The target is a DUF2185 domain-containing protein from Gammaproteobacteria, and the binder is a 63-residue minibinder.

Target sequence: MNKNVFDISEDTVVVTSTYIVKEKMPILYVMHEFDEVEGVIWQFHSGNNDYETDKILLVSLKNILNIDTTISDVSNLPVGFIARRKFIGDEWVFCQE

Starting binder: MMSEEELDEAVERILARALEAGEAVSPEDLPPFVALSPEERAEAQRNGRRYYRLLRRWLRRAR

Co-folded model of the target and the binder:
Amino acid sequence: MNKNVFDISEDTVVVTSTYIVKEKMPILYVMHEFDEVEGVIWQFHSGNNDYETDKILLVSLKNILNIDTTISDVSNLPVGFIARRKFIGDEWVFCQE
Amino acid sequence: MMSEEELDEAVERILARALEAGEAVSPEDLPPFVALSPEERAEAQRNGRRYYRLLRRWLRRAR
Repeated sequence: MNKNVFDISEDTVVVTSTYIVKEKMPILYVMHEFDEVEGVIWQFHSGNNDYETDKILLVSLKNILNIDTTISDVSNLPVGFIARRKFIGDEWVFCQE
Repeated sequence: MMSEEELDEAVERILARALEAGEAVSPEDLPPFVALSPEERAEAQRNGRRYYRLLRRWLRRAR
């Protein structure tokens, strides 16, 4: 059981893609953003920049933690920032979006 | 055609059920996608991240 170190519930809806869930590509690109309507949104992507609708999936944060526990290292990513890394286990680089 | 409140409730119900079961949900399977105009669908096809935000904004405006 992977421990949730994020400040949101593990049942929170987050955005990812078929590349992560179905094709098992590594999570290399994370967004922590605010939408005036939807509130705080987390997104977890492979970084291949393919965001077509048929590639987007909605999952729980719990599902993401079960896929890759190393994403816990971005739990302090400020809203409005993105994080990138080159491979699983690499250090994350935070950039303001 | 469902009302915006009915769409929002349906989306929340579908998401809660699927996510509790550990399943991933495609935005294209949610009722509000069917309500999009051809132009809105074309926009969504180009950027699903933006589409999800537009979909949720649509639902909230109906409240």

Every structure and every change in binding described here was computed, not measured.

## Trial 1: S26N + Q45R + L59A

The S26N + Q45R + L59A variant was predicted to gain affinity for the target, and it became the current lead. Binder residue 26 lies in the loop after helix 1. S26 had made only slight contact with the target's T53, I56 and L57, and N26 kept a light touch on the last two. On helix 3, residue 45 still only grazed T53. On helix 4, L59 had no steady contact, whereas A59 packed against the target's V13. The pose also moved: R56 gained a salt bridge with the target's E33, while the backbone hydrogen bonds from A44 to T53 and from G48 to the target's Y51 disappeared. The small alanine may have allowed a closer fit at V13, but the three mutations were not separated.

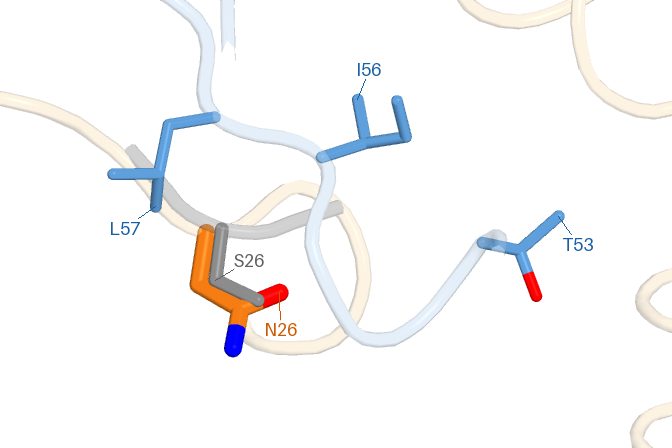
Close-up of S26N near the target's T53, I56 and L57, with the old side chain in gray, the new one in orange and the target's residues in blue. In every panel, a dashed line is a polar contact in that particular model; some don't hold up in repeat predictions, and the text doesn't count them.

## Trial 2: Y51F

As a result of Y51F, predicted affinity toward the target was lost, and the current lead stayed in place. Residue 51 sits on helix 4 of the binder. In the lead, Y51 packed on the target's T53 and I56, and its side chain made a hydrogen bond to the backbone of T53. F51 packed only on T53. Phenylalanine has no hydroxyl, so the missing hydrogen bond probably contributed to the loss. The pose shifted too, and R56 gave up its salt bridge with E33, so the effect was not purely local.

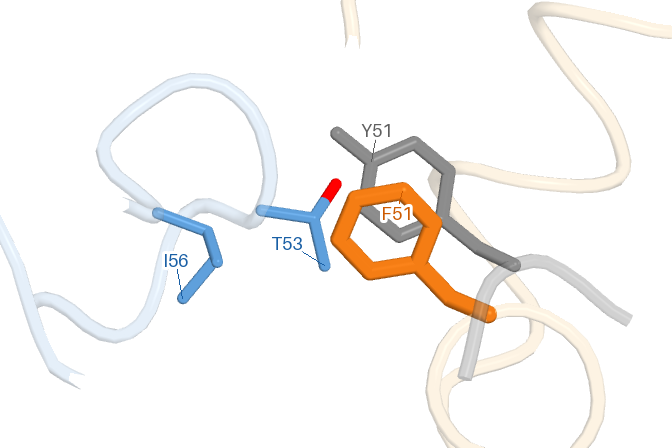
Close-up of Y51F beside the target's T53 and I56.

## Trial 3: L19A + E23Y + A59F

For the mutations L19A + E23Y + A59F, the predicted change in affinity was sharply down; the lead was kept. L19, on helix 1, had packed on the target's V13, V59 and S60. E23, in the following loop, brushed L58, and A59 packed on V13. The model gave no reliable placement for the triple variant, so its new contacts cannot be read. Alanine offers less nonpolar surface than leucine, which may have weakened the helix 1 contact, but the trial cannot divide the blame.

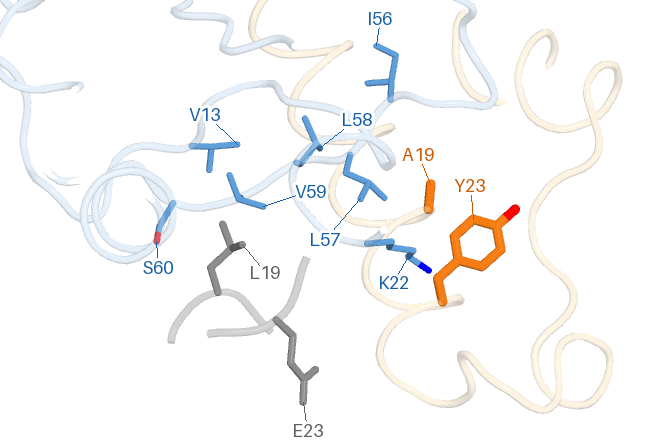
Close-up of L19A and E23Y, with the variant laid onto the earlier design's pose, near the target's V13, L58, V59 and S60.

## Trial 4: R45A + L55F + R56Q

The R45A + L55F + R56Q variant was predicted to lose a great deal of affinity for the target, and it was not carried forward. R45 had only grazed T53. L55, on helix 4, packed on the target's V15 and L58. R56 held a salt bridge with E33 and packed on D35, E38 and I41. Again no dependable pose was obtained. Glutamine is uncharged and cannot keep the salt bridge to E33, a likely cost, though the other two mutations may matter as much.

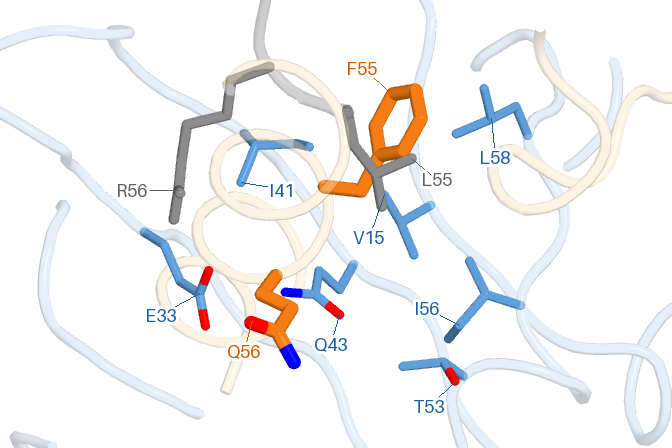
Close-up of L55F and R56Q, with the variant laid onto the earlier design's pose, near the target's V15, E33, I41 and L58.

## Trial 5: A24V + P27V + L55M + R56Q

As a result of A24V + P27V + L55M + R56Q, predicted affinity toward the target was lost, so the lead remained unchanged. The loop mutations actually added contacts: V24 reached V59 as well as L57, and V27 made a backbone hydrogen bond with I56 while still packing on I56 and L58. E28 also gained a hydrogen bond to T53. On helix 4, however, M55 lost steady contact with the target, and Q56 packed on V37 in place of the salt bridge with E33. Losing that charge pairing may have outweighed the gains in the loop.

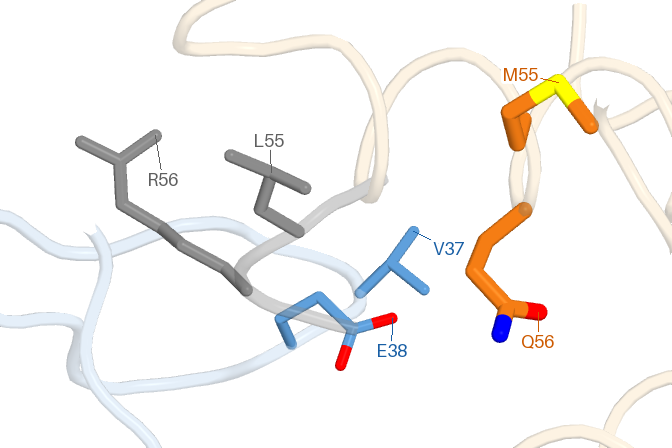
Close-up of L55M and R56Q, with the old binder laid onto the new pose, near the target's V37 and E38.

## Trial 6: Y51L

For the single mutation Y51L, predicted affinity was strongly down, and the lead stayed. The tyrosine had packed on T53 and I56 and had bonded through its side chain to the backbone of T53. No trustworthy pose emerged with L51. Leucine is nonpolar but has neither an aromatic ring nor a hydroxyl, so greasiness alone seems not to be enough here.

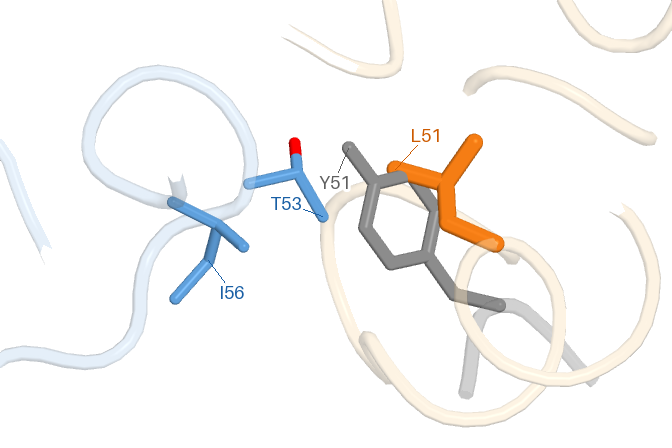
Close-up of Y51L beside the target's T53 and I56.

## Trial 7: Y52L + R53M

The Y52L + R53M variant was predicted to lose affinity for the target; the current lead was retained. These neighbors lie on helix 4. Y52 had packed on the target's Q43, and L52 packed on L58 instead. R53 had formed a salt bridge with D35 and packed on E38; M53 only packed on D35. R56 also lost its packing on D35. Methionine carries no charge to pair with that acidic residue, which plausibly hurt, although Y52L was changed at the same time.

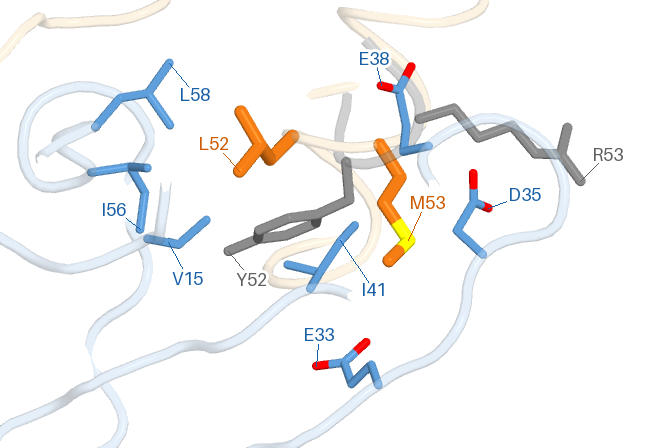
Close-up of Y52L and R53M near the target's D35, E38 and L58.

## Trial 8: V11T + A44L + G48L + Y52F

As a result of V11T + A44L + G48L + Y52F, predicted affinity toward the target was gained, and this variant became the current lead. Residue 11 on helix 1 and residue 44 on helix 3 had no steady target contact before or after. At the start of helix 4, L48 lightly touched the target's Y51 and T53, where G48 had touched nothing steadily. F52 exchanged Y52's packing on Q43 for packing on I56. A59 added contact with I41, while L55 lost its packing on L58. The nonpolar ring of F52 suits I56, but its share of the gain is unknown.

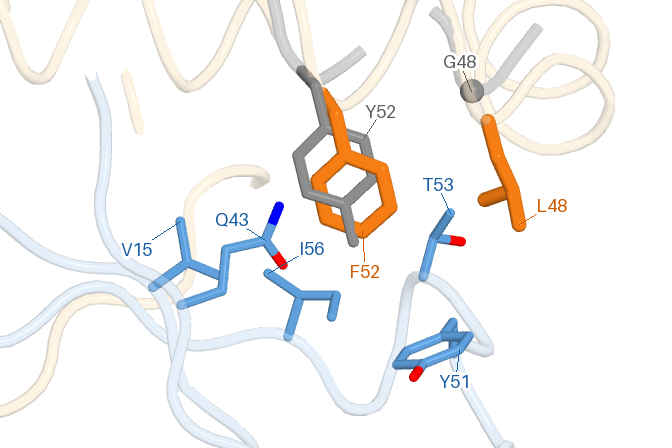
Close-up of G48L and Y52F near the target's Q43, Y51, T53 and I56.

## Trial 9: N26H + E28Y + R53K + R56K

For the mutations N26H + E28Y + R53K + R56K, predicted affinity was down, and the lead was not replaced. The loop gained contacts: H26 made a side-chain hydrogen bond to the backbone of the target's D54, and Y28 made one to T53. Helix 4 lost more. K53 no longer paired with D35, K56 moved from E33 to pack on E38, and R60 lost its salt bridge with E38. Lysine keeps the positive charge, so charge alone did not preserve these pairings.

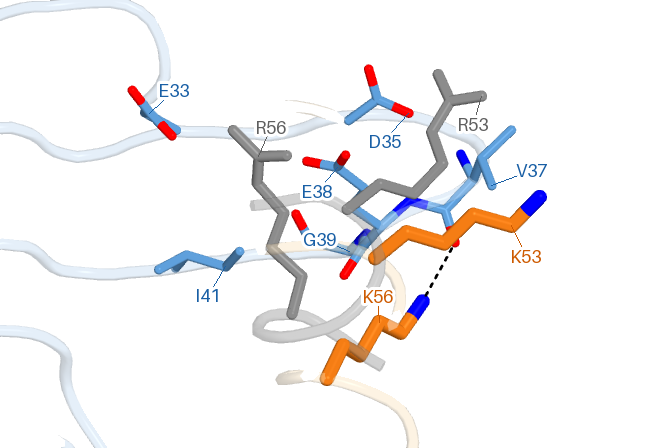
Close-up of R53K and R56K near the target's E33, D35, E38 and I41.

## Trial 10: A59F

The A59F variant was predicted to lose affinity for the target, leaving the lead as it was. A59 had packed on V13 and I41. F59 packed on both and added V15 and L58, so the contact list grew while the prediction worsened. The contacts do not explain this. The larger ring may carry a cost in fit that such a list does not show.

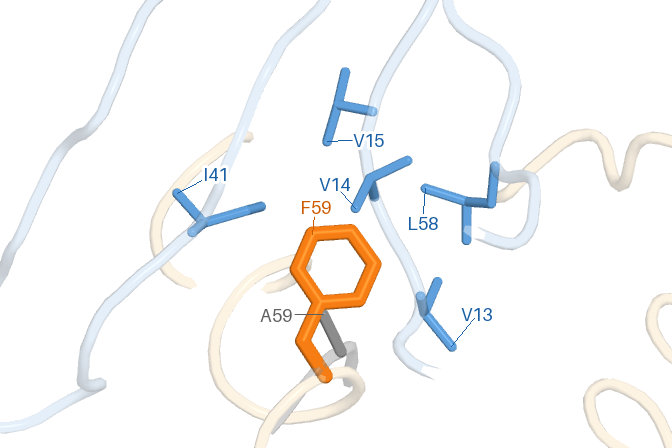
Close-up of A59F near the target's V13, V15, I41 and L58.

## Trial 11: R45Y

As a result of R45Y, much predicted affinity toward the target was lost, and the mutation was dropped. R45, on helix 3, had made only a slight contact with T53, and Y45 made none that was steady. The backbone hydrogen bond from G22 to the target's N63 also vanished, although G22 is in a different part of the binder. So small a direct contact does not account for so large a drop.

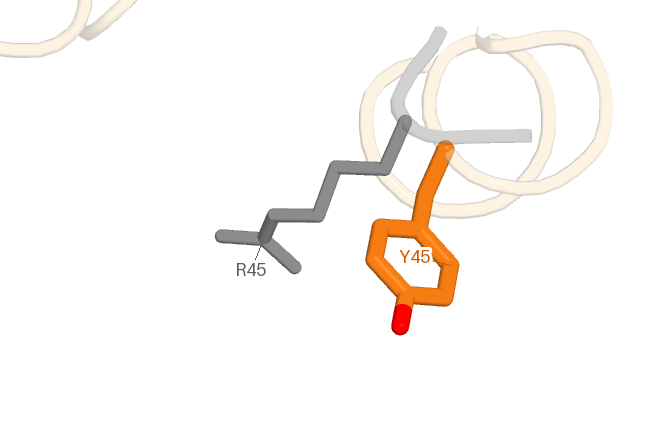
Close-up of R45Y, with the old binder laid onto the new pose and no target residue close enough to be drawn.

## Trial 12: L15R + N26D + Y51F + R53A

For the mutations L15R + N26D + Y51F + R53A, predicted affinity was far down, and the lead stood. L15, on helix 1, had packed on L58; N26 lightly touched I56 and L57; Y51 packed on T53 and I56; R53 paired with D35. The variant had no reliable pose. Arginine places a positive charge where a nonpolar side chain had met L58, a plausible problem, but four simultaneous mutations leave the cause open.

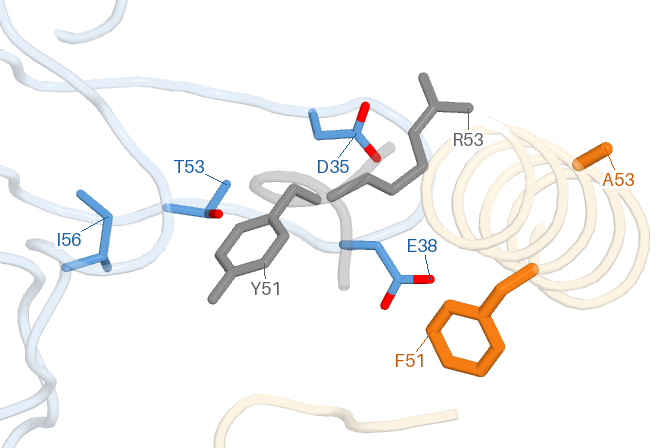
Close-up of Y51F and R53A, with the variant laid onto the earlier design's pose, near the target's D35, E38, T53 and I56.

## Trial 13: Y51F

The Y51F variant was predicted to gain a large amount of affinity for the target, and it became the current lead. This is the mutation of trial 2, now made in a different background. Here Y51 had packed on T53 and I56 with no steady hydrogen bond, and F51 kept both packing contacts. E28 gained a hydrogen bond to T53, and L48 began to pack on the target's Y51. With no hydrogen bond to give up, losing the hydroxyl probably cost less than before.

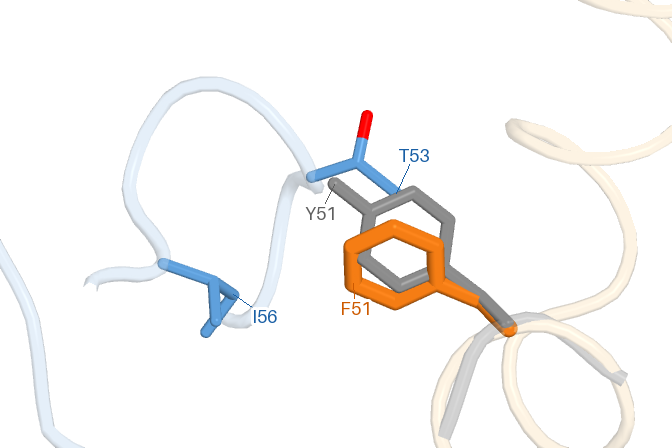
Close-up of Y51F beside the target's T53 and I56 in the later background.

## Trial 14: E28K

As a result of E28K, much predicted affinity toward the target was lost, so the lead was kept. E28, in the loop, had packed on T53 and made a hydrogen bond to it. K28 turned to D54, packing on it and forming a salt bridge. Opposite charges make that pairing sensible, yet it did not compensate in the prediction. The lost contact with T53 may be the reason.

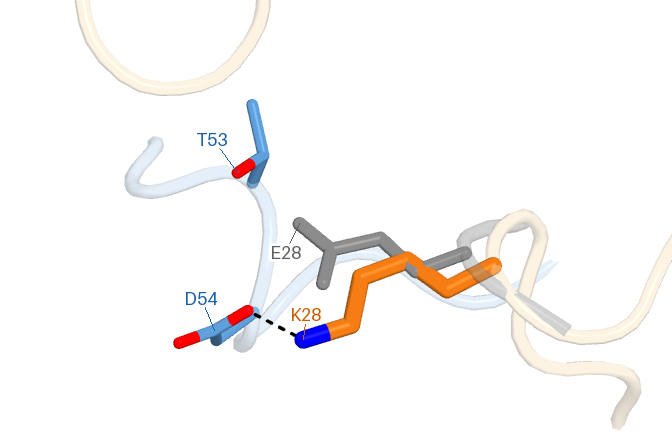
Close-up of E28K near the target's T53 and D54.

## Trial 15: L55V + W58M

For the mutations L55V + W58M, predicted affinity was up, and the variant became the current lead. Both residues are on helix 4. L55 had packed on L58; the shorter V55 only lightly touched V15 and L58. W58 had no steady contact, and M58 just reached L58. F52 gained packing on the target's Y51. The direct contacts are too slight to explain the gain or to assign it to either mutation.

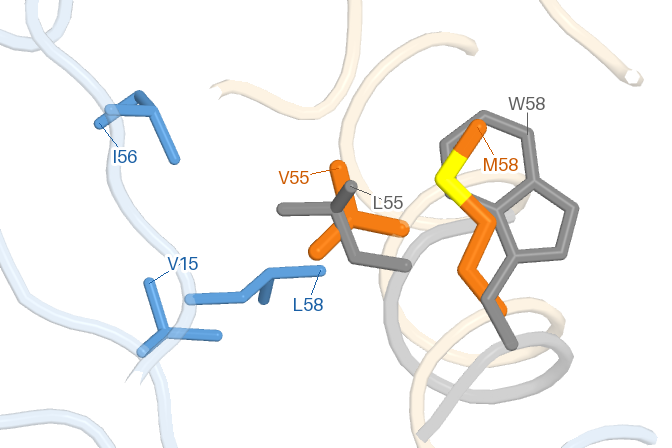
Close-up of L55V and W58M near the target's V15, I56 and L58.

## Trial 16: R45N + R56Y

The R45N + R56Y variant was predicted to lose affinity for the target and was not carried forward. N45 made a hydrogen bond to T53, where R45 had only grazed it. Y56 made hydrogen bonds to E33 and Q43 and packed on D35, E38 and I41, but the salt bridge with E33 was gone. L19 also lost contact with S60, and L48 with the target's Y51. An uncharged tyrosine may be a poorer partner for E33 than arginine, though R45N was changed too.

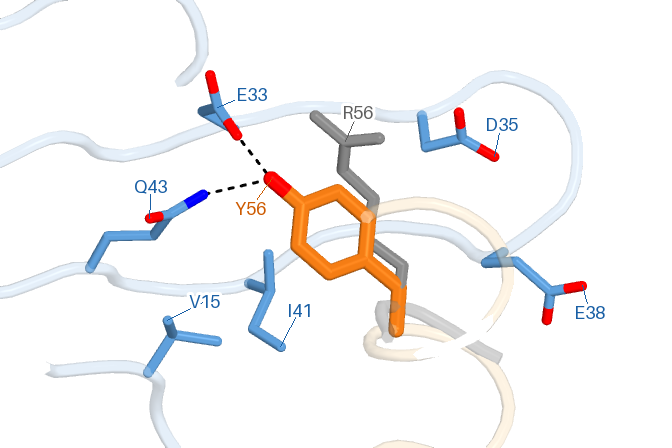
Close-up of R56Y near the target's E33, D35, E38, I41 and Q43.

## Trial 17: V25D

As a result of V25D, much predicted affinity toward the target was lost, and the lead was unchanged. V25, in the loop, had paired with L58 through a backbone-to-backbone hydrogen bond. No dependable pose was found for D25. Aspartate can in principle make the same backbone bond, so the trouble may lie in placing a negative charge beside a nonpolar stretch of the target.

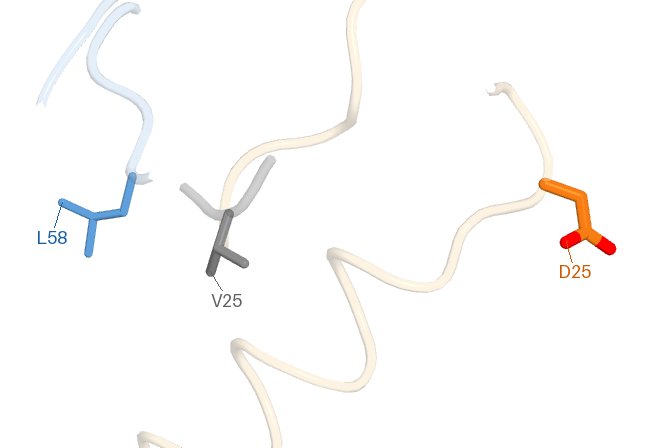
Close-up of V25D beside the target's L58, with the variant laid onto the earlier design's pose.

## What this target wants from a binder

The best design overall was the lead set in trial 15, with a predicted affinity far above that of the starting binder.

Final binder: MMSEEELDEATERILARALEAGEAVNPEDLPPFVALSPEERAELRRNLRRFFRLVRRMARRAR

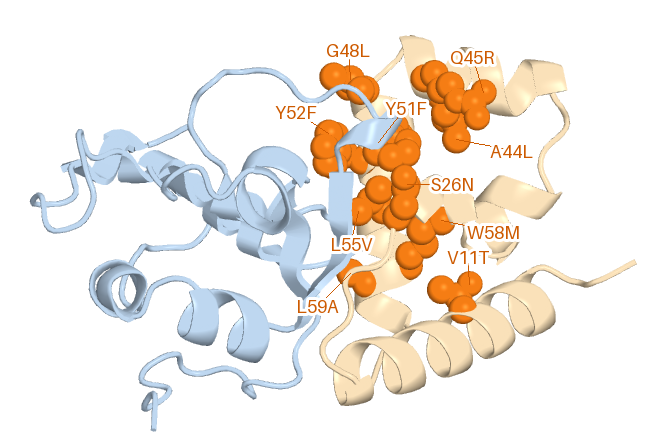
The whole final complex, with the target in pale blue, the binder in pale orange and the side chains that differ from the start shown as orange spheres.

The predictions favor a nonpolar face on helix 1, where L15 meets L58 and L19 meets V13, V59 and S60. Replacing either came with a large loss, though always alongside other mutations. In the loop, they favor an uncharged residue at 25 and glutamate at 28, which holds T53; lysine there was much worse, even with a new salt bridge.

On helix 4, position 51 wants an aromatic ring against T53 and I56. Leucine failed badly in the predictions, while phenylalanine lost affinity in one background and gained much in another, so it should be judged in context. Phenylalanine at 52 sits well against Q43, Y51 and I56, though its benefit was never isolated. Position 56 favors arginine, which pairs with E33: glutamine, lysine and tyrosine all came with losses, each in combination. R60 adds a salt bridge with E38. Position 59 favors small alanine over phenylalanine, even though the larger residue touches more of the target.

Position 45 favors arginine for reasons its faint contact does not reveal. What to avoid, on these predictions, is charge at the nonpolar loop and helix 1 contacts, loss of positive charge facing E33 and D35, and the assumption that more contacts mean tighter binding.